Nanobody mutations against the Borreliella afzelii ribonuclease P protein

The target is the protein component of Borreliella afzelii ribonuclease P, the enzyme that trims the 5′ leader from precursor tRNA. The site combines a strand, the loop after it and a neighboring helical surface.

Target sequence: MKKRNISLKSKIEIQKIFKEGNLIRFSNLNLKMFCKSNHLIYSRLLVTFSKSFRGSVKRNRVRRLFKEAFRKRLELLEGRAIDIIFVVYYDRLDLTYFSIESLMKSLVLMV

Starting nanobody (VHH): EVQLVESGGGLVQPGGSLTLSCAASGFSVSTRPMAWYRQAPGKKRELVAGILDENITAYMDSVKGRFTISRDNAKNSVYLQMNSLRAEDTAVYYCAAYGRSPSPPEPPPEYWGQGTLVTVSS

Predicted structure:
């Protein structure tokens, strides 16, 4: 099996997702999810932060947790090619792998 | 045997309100993610709102603030309160249930209702 590149890095593609993608809001979490179909055969992830989210160590920890949870859910997106951007709005000291993994169940809502 | 039965659709004027109901049998609505989807003629089925667990709900941006998803575990039912309806909300609305842990749910939802038609027109 070919190794999939799950990182979304293109500035042009990222801007298209923000402009044209579907925005999903969560009532109990201070984050937004943008999603848009892509031209690939697999899904990609970007985790980004608002200016109010401070601390590079905390941001990197959050990125790592999202990426780990996303990899465990890649088979849910098999056969669908969707780019996903999470925008995390402020420091969540209570964000854990468990809480982010629970959020990744929301990937089933992206059809 | 899982069943989902939607009700509450109908004809309503722009700016009006409707409440959709989804009665579930064969499982408890508290054990699975639940969602409302809609499909307008000639368009793909799209998410409207979802309940992911006890305290997490999600909405399309275009309906957030106008629509509210809720769950009543005693009645084993899920609801969609739709306020400030617009012509573009016209669609068949479907209740959907996903699979439960420990197996990851497979997209699309495992179970679908038959749908209830909502028409928003003058």
């Amino acid at each position: 099996m070919k190794k999939r590149n799950i990182s979304l890095k293109s500035k042009i593609e990222i801007q298209k997702i923000f402009k044209e993608g579907n925005l999903i809001r969560f009532s109990n979490l201070n984050l937004k999810m943008f999603c848009k179909s892509n031209h690939l055969i697999y899904s990609r992830l970007l985790v980004t932060f608002s200016k109010s989210f401070r601390g590079s160590v905390k941001r990197n920890r959050v990125r790592r947790l999202f990426k780990e949870a996303f990899r465990k859910r890649l088979e849910l997106l098999e056969g669908r090619a969707i780019d996903i951007i999470f925008v995390v709005y402020y420091d969540r000291l209570d964000l854990t792998y468990f809480s982010i993994e629970s959020l990744m169940k929301s990937l089933v809502l992206m059809v | 045997e899982v069943q989902l039965v939607e009700s509450g659709g109908g004809l309503v004027q722009p700016g009006g309100s409707l409440t959709l109901s989804c009665a579930a049998s064969g499982f408890s609505v508290s054990t699975r993610p639940m969602a409302w989807y809609r499909q307008a003629p000639g368009k793909k089925r799209e998410l409207v709102a979802g309940i992911l667990d006890e305290n997490i709900t999600a909405y399309m941006d275009s309906v957030k603030g106008r629509f509210t998803i809720s769950r009543d575990n005693a009645k084993n039912s899920v609801y969609l309160q739709m306020n400030s309806l617009r012509a573009e909300d016209t669609a068949v609305y479907y209740c959907a249930a996903y699979g439960r842990s420990p197996s990851p749910p497979e997209p699309p939802p495992e179970y679908w209702g038959q749908g209830t038609l909502v028409t928003v027109s003058s």

Residues are numbered sequentially along each chain, without an antibody scheme, and all mutations are in the binder. Nothing here is measured: the structures are predictions, and every binding outcome is inferred from them. Each trial is compared with the parent, the best design so far.

Trial 1, I56N, is predicted to weaken binding. It swaps a branched hydrocarbon in CDR2 for a polar amide. Neither the starting design nor this variant can be placed reliably on the target, so contacts cannot explain the result.

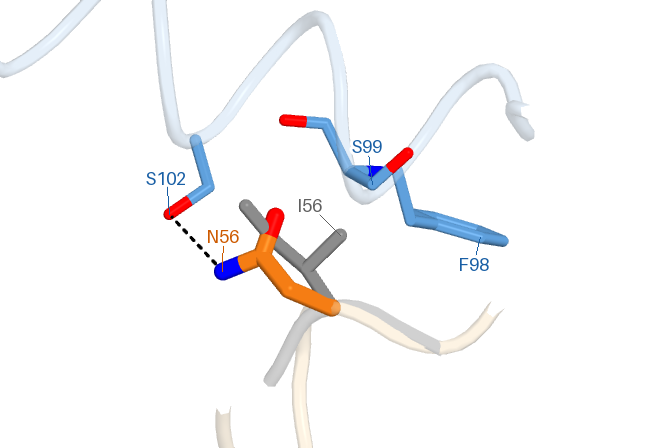
I56N near target F98, S99 and S102, with the parent overlaid on the new pose, the old side chain gray, the new one orange and target residues blue. The close-ups each come from a single predicted structure, whose polar contacts are dashed; the text counts only contacts that most of the models share.

In trial 2, I56H is also expected to hurt. Histidine offers a polar aromatic ring in place of isoleucine, and the binding mode stays uncertain.

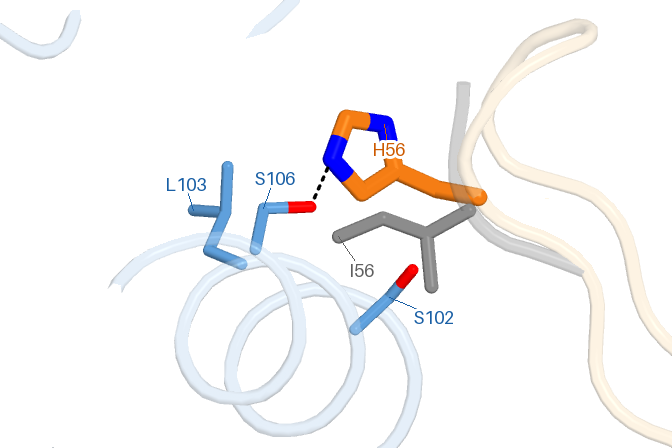
I56H near target S102, L103 and S106, with the parent overlaid on the new pose.

Trial 3, E106L, is predicted to diminish binding. CDR3 trades a negative charge for a hydrophobic side chain, with no trustworthy model of what either touches.

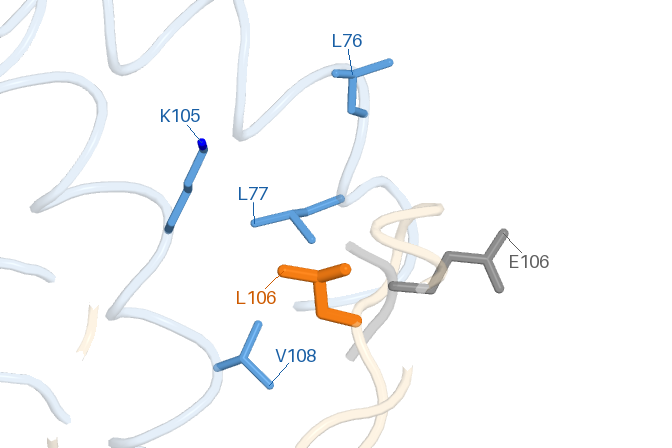
E106L with target L76, L77, K105 and V108.

The G50H/T57D/S101T variant of trial 4 is expected to be a weaker binder. It adds bulk and an acid to CDR2 and a methyl group to CDR3. The pose is unresolved, and the three effects cannot be separated.

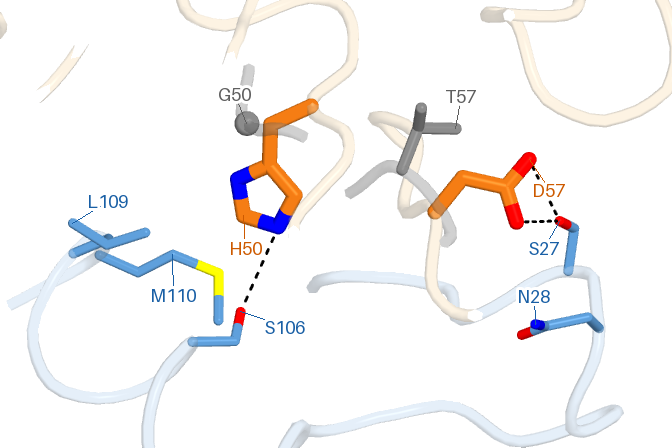
G50H/T57D with target S27, N28, S106, L109 and M110.

Trial 5, I56S, is predicted to weaken binding. Serine removes most of the side chain's nonpolar surface, though again there are no dependable contacts to compare.

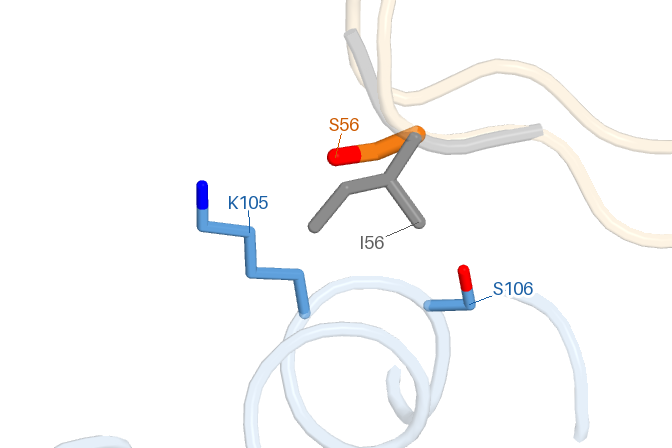
I56S near target K105 and S106, with the parent superimposed on the new pose.

I56Y, in trial 6, is expected to hurt as well, and its placement is just as unclear. Small and large replacements both lose, and all carry a polar group, which suggests that this position prefers an aliphatic side chain.

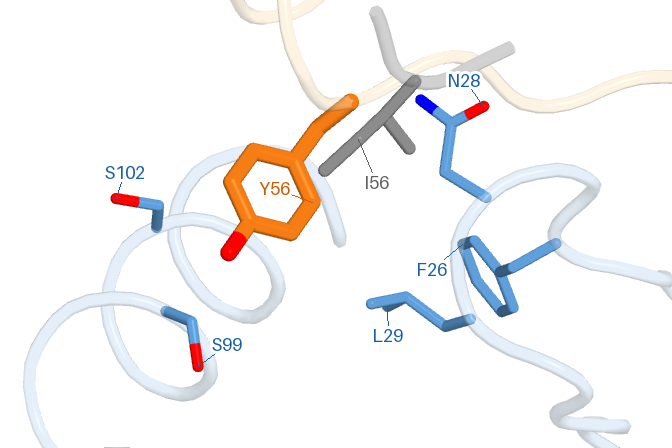
I56Y with target F26, N28, L29, S99 and S102.

Trial 7 combines T57L/A58W/P105M and is predicted to diminish binding. Extra hydrophobic bulk in CDR2 and CDR3 yields no settled pose, and no single mutation can be blamed.

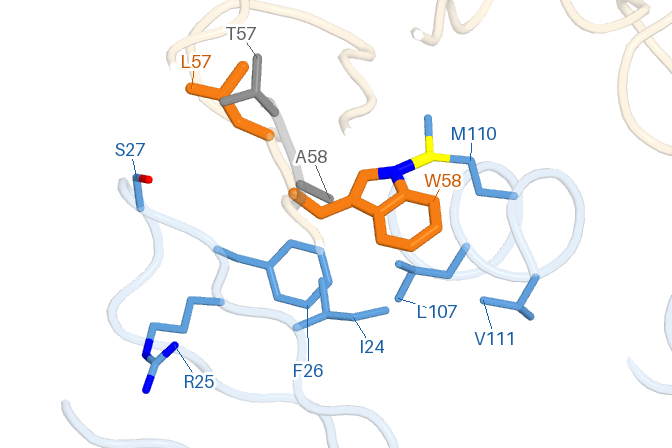
T57L/A58W with target I24 to S27, L107, M110 and V111.

In trial 8, L52D/Y98F/P105I is expected to give a weaker binder. CDR2 gains a charge while CDR3 loses a hydroxyl and a proline. The modelled complex is too uncertain to say which matters.

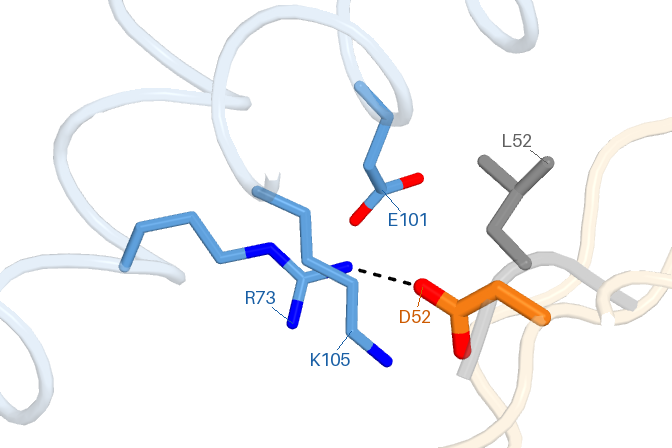
L52D near target R73, E101 and K105, with the parent overlaid on the new pose.

Trial 9, D53Q/A58E/P107Q, is predicted to weaken binding. It relocates an acid within CDR2 and replaces a rigid CDR3 proline, with no reliable interface to supply a reason.

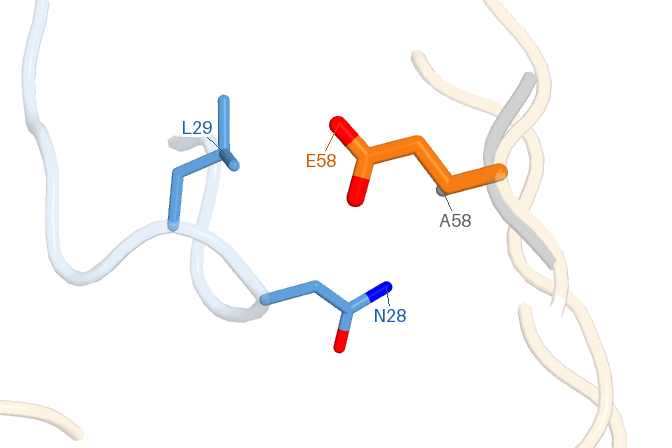
A58E near target N28 and L29, with the parent superimposed on the new pose.

P108E, in trial 10, is expected to hurt. A CDR3 proline becomes a flexible, charged residue, and how the nanobody sits remains unclear. The starting design is still the parent.

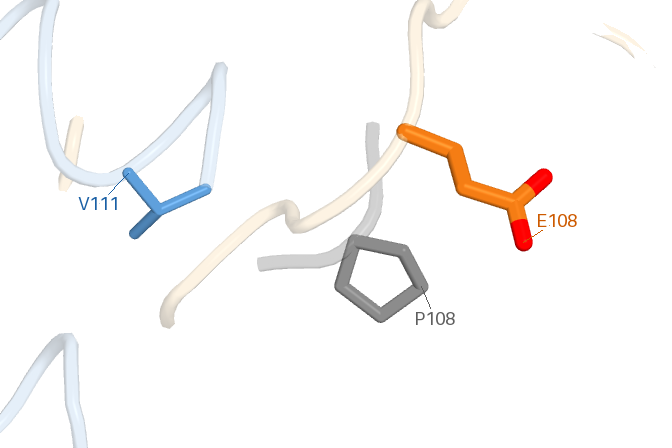
P108E with target V111.

Trial 11, Y98F, is predicted to strengthen binding and is carried forward. Where Y98 has no assignable partners, binder F98 in CDR3 rests against target L109 and M110 in a credible pose. Only a hydroxyl is removed, so a plausible reading is that this hydrophobic patch prefers a ring with no polar group to satisfy. The same mutation is part of trial 8, where its companions apparently outweigh it.

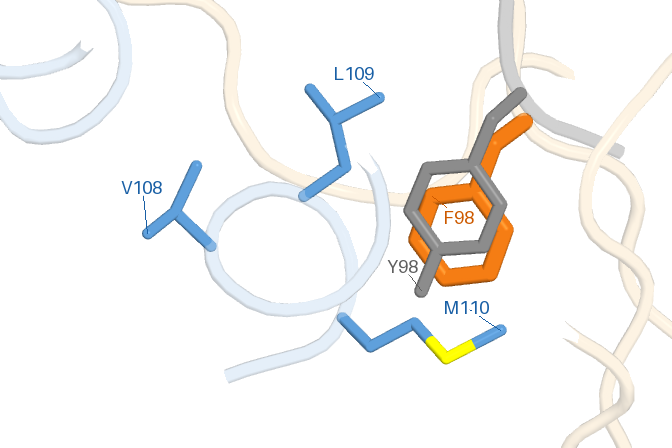
Y98F with target V108, L109 and M110.

In trial 12, E54G is predicted to boost binding greatly, making Y98F/E54G the parent. Binder E54 in CDR2 only grazes target F98 and S102, and G54 just brushes S102. The gains appear elsewhere: binder A35 now meets target M110, and binder L52 reaches target L107. Glycine may let the loop settle closer to the helix, or losing the charge may make that approach easier.

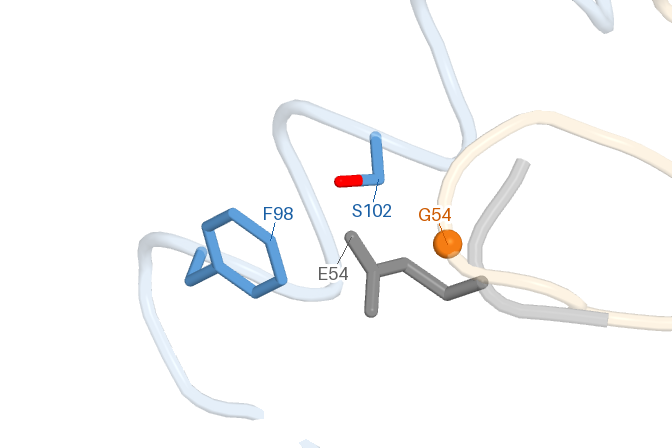
E54G with target F98 and S102.

Trial 13, the reversal F98Y, is expected to give a much weaker binder. Tyrosine still lies against target L109 and M110, but binder A35, L52 and D53 lose their packing against target M110, L107 and S102, respectively. The hydroxyl probably disturbs the seating of the wider interface. This agrees with trial 11, and phenylalanine stays.

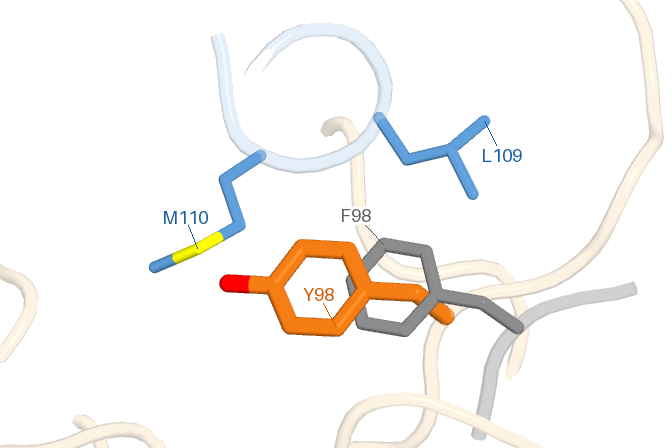
F98Y with target L109 and M110.

I51D, in trial 14, is predicted to diminish binding sharply. Binder I51 in CDR2 has only a glancing contact with target M110, and D51 has no consistent one. Binder D53 gains a hydrogen bond to target S102, but binder P33, A35 and L52 come away from target S106, M110 and L107, respectively. This isoleucine typically faces a nanobody's core, so a charge here may unsettle the support for CDR2.

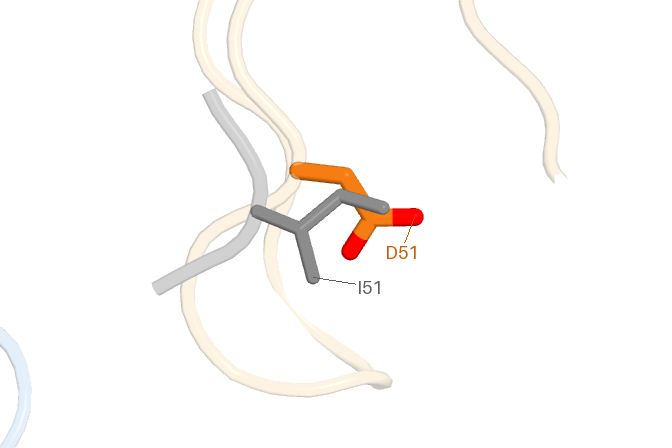
I51D, with no target residue near enough to draw.

Trial 15, D53F/T57L/P108G, is expected to give a stronger binder and becomes the parent. In CDR2, binder D53 lies against target S102 and K105 and hydrogen bonds to S106 through both side chain and backbone. F53 gives up the side-chain bond, keeps the backbone one and spreads across target S102, K105, S106 and L109, a stretch of helix that plausibly suits a broad ring.

Binder L57 keeps the backbone pairing that T57 makes with target S27. It loses the threonine's side-chain hydrogen bond but adds packing and a backbone hydrogen bond to target N28. In CDR3, binder P108 leans on target L109, whereas G108 forms a backbone-to-backbone hydrogen bond with it, perhaps because glycine has the amide hydrogen that proline lacks.

Elsewhere, binder Y59, P102 and P107 pick up target S27, L76 and R80, respectively. Binder P33 leaves target S106, A35 leaves M110, and binder Y37 loses its hydrogen bond to the M110 backbone. None of the three mutations is tested alone, so the credit belongs to the set.

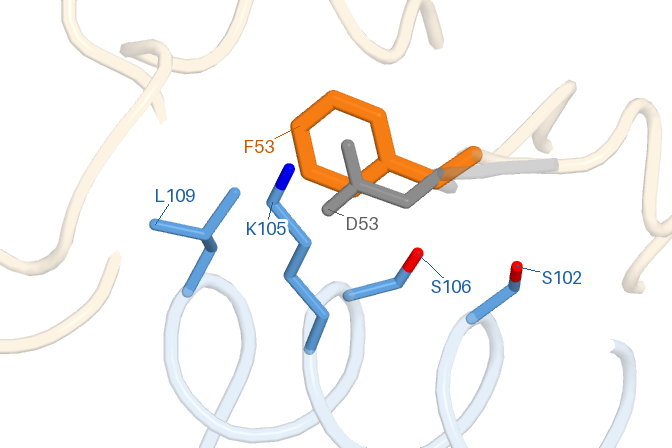
D53F with target S102, K105, S106 and L109.

Trial 16, L52V, is predicted to weaken binding substantially. Binder L52 in CDR2 spans target F26, S106 and M110, while the shorter valine reaches only S106. Binder L57 also loses its packing with target N28, and binder F98 with target M110. Binder P102 shifts from target L76 to K105, and binder S103 takes over at L76. Hydrophobicity alone seems insufficient here: leucine apparently has the length to bridge the target's strand and helix.

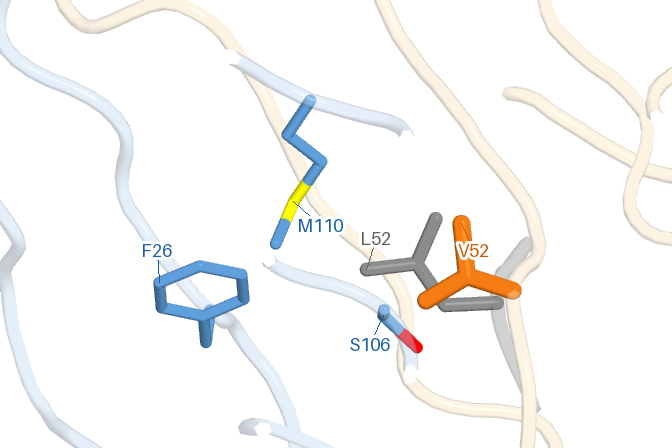
L52V with target F26, S106 and M110.

The best design overall comes from trial 15 and carries D53F/E54G/T57L/Y98F/P108G. It has a confidently modelled interface and is expected to be a much stronger binder than the start.

Final sequence: EVQLVESGGGLVQPGGSLTLSCAASGFSVSTRPMAWYRQAPGKKRELVAGILFGNILAYMDSVKGRFTISRDNAKNSVYLQMNSLRAEDTAVYYCAAFGRSPSPPEPGPEYWGQGTLVTVSS

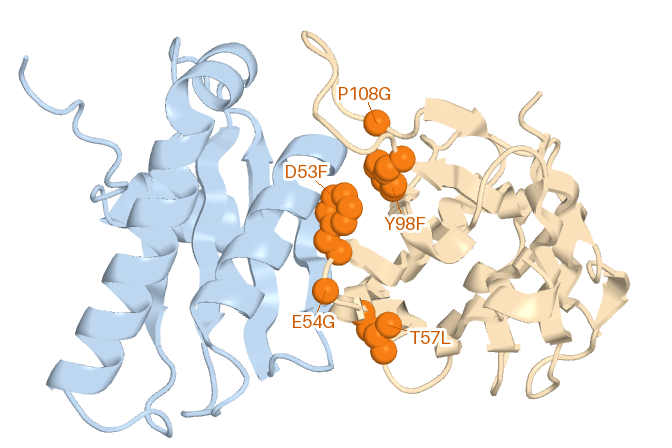
The final complex, with the target pale blue, the binder pale orange and side chains that differ from the start as orange spheres.

The predictions favor a binder that covers the target's strand and adjacent helix with nonpolar CDR2 side chains. That means leucine at 52 to reach target F26 and M110, and isoleucine at 56, which in the final model sits among target F26, L29, S102 and L103. Binder L57 and Y59 pair their backbones with target S27 and R25. From the framework, L47 covers target I24 and D61 forms a salt bridge with target R25.

Against target L109 and M110, the models prefer phenylalanine at binder position 98. They also favor glycine at 54 and, as a group, F53, L57 and G108. The changes they argue against are a hydroxyl on the ring at 98, shortening leucine 52 to valine, polar replacements at 56, and an acid at 51 or 54, even though those last two positions make little direct contact with the target.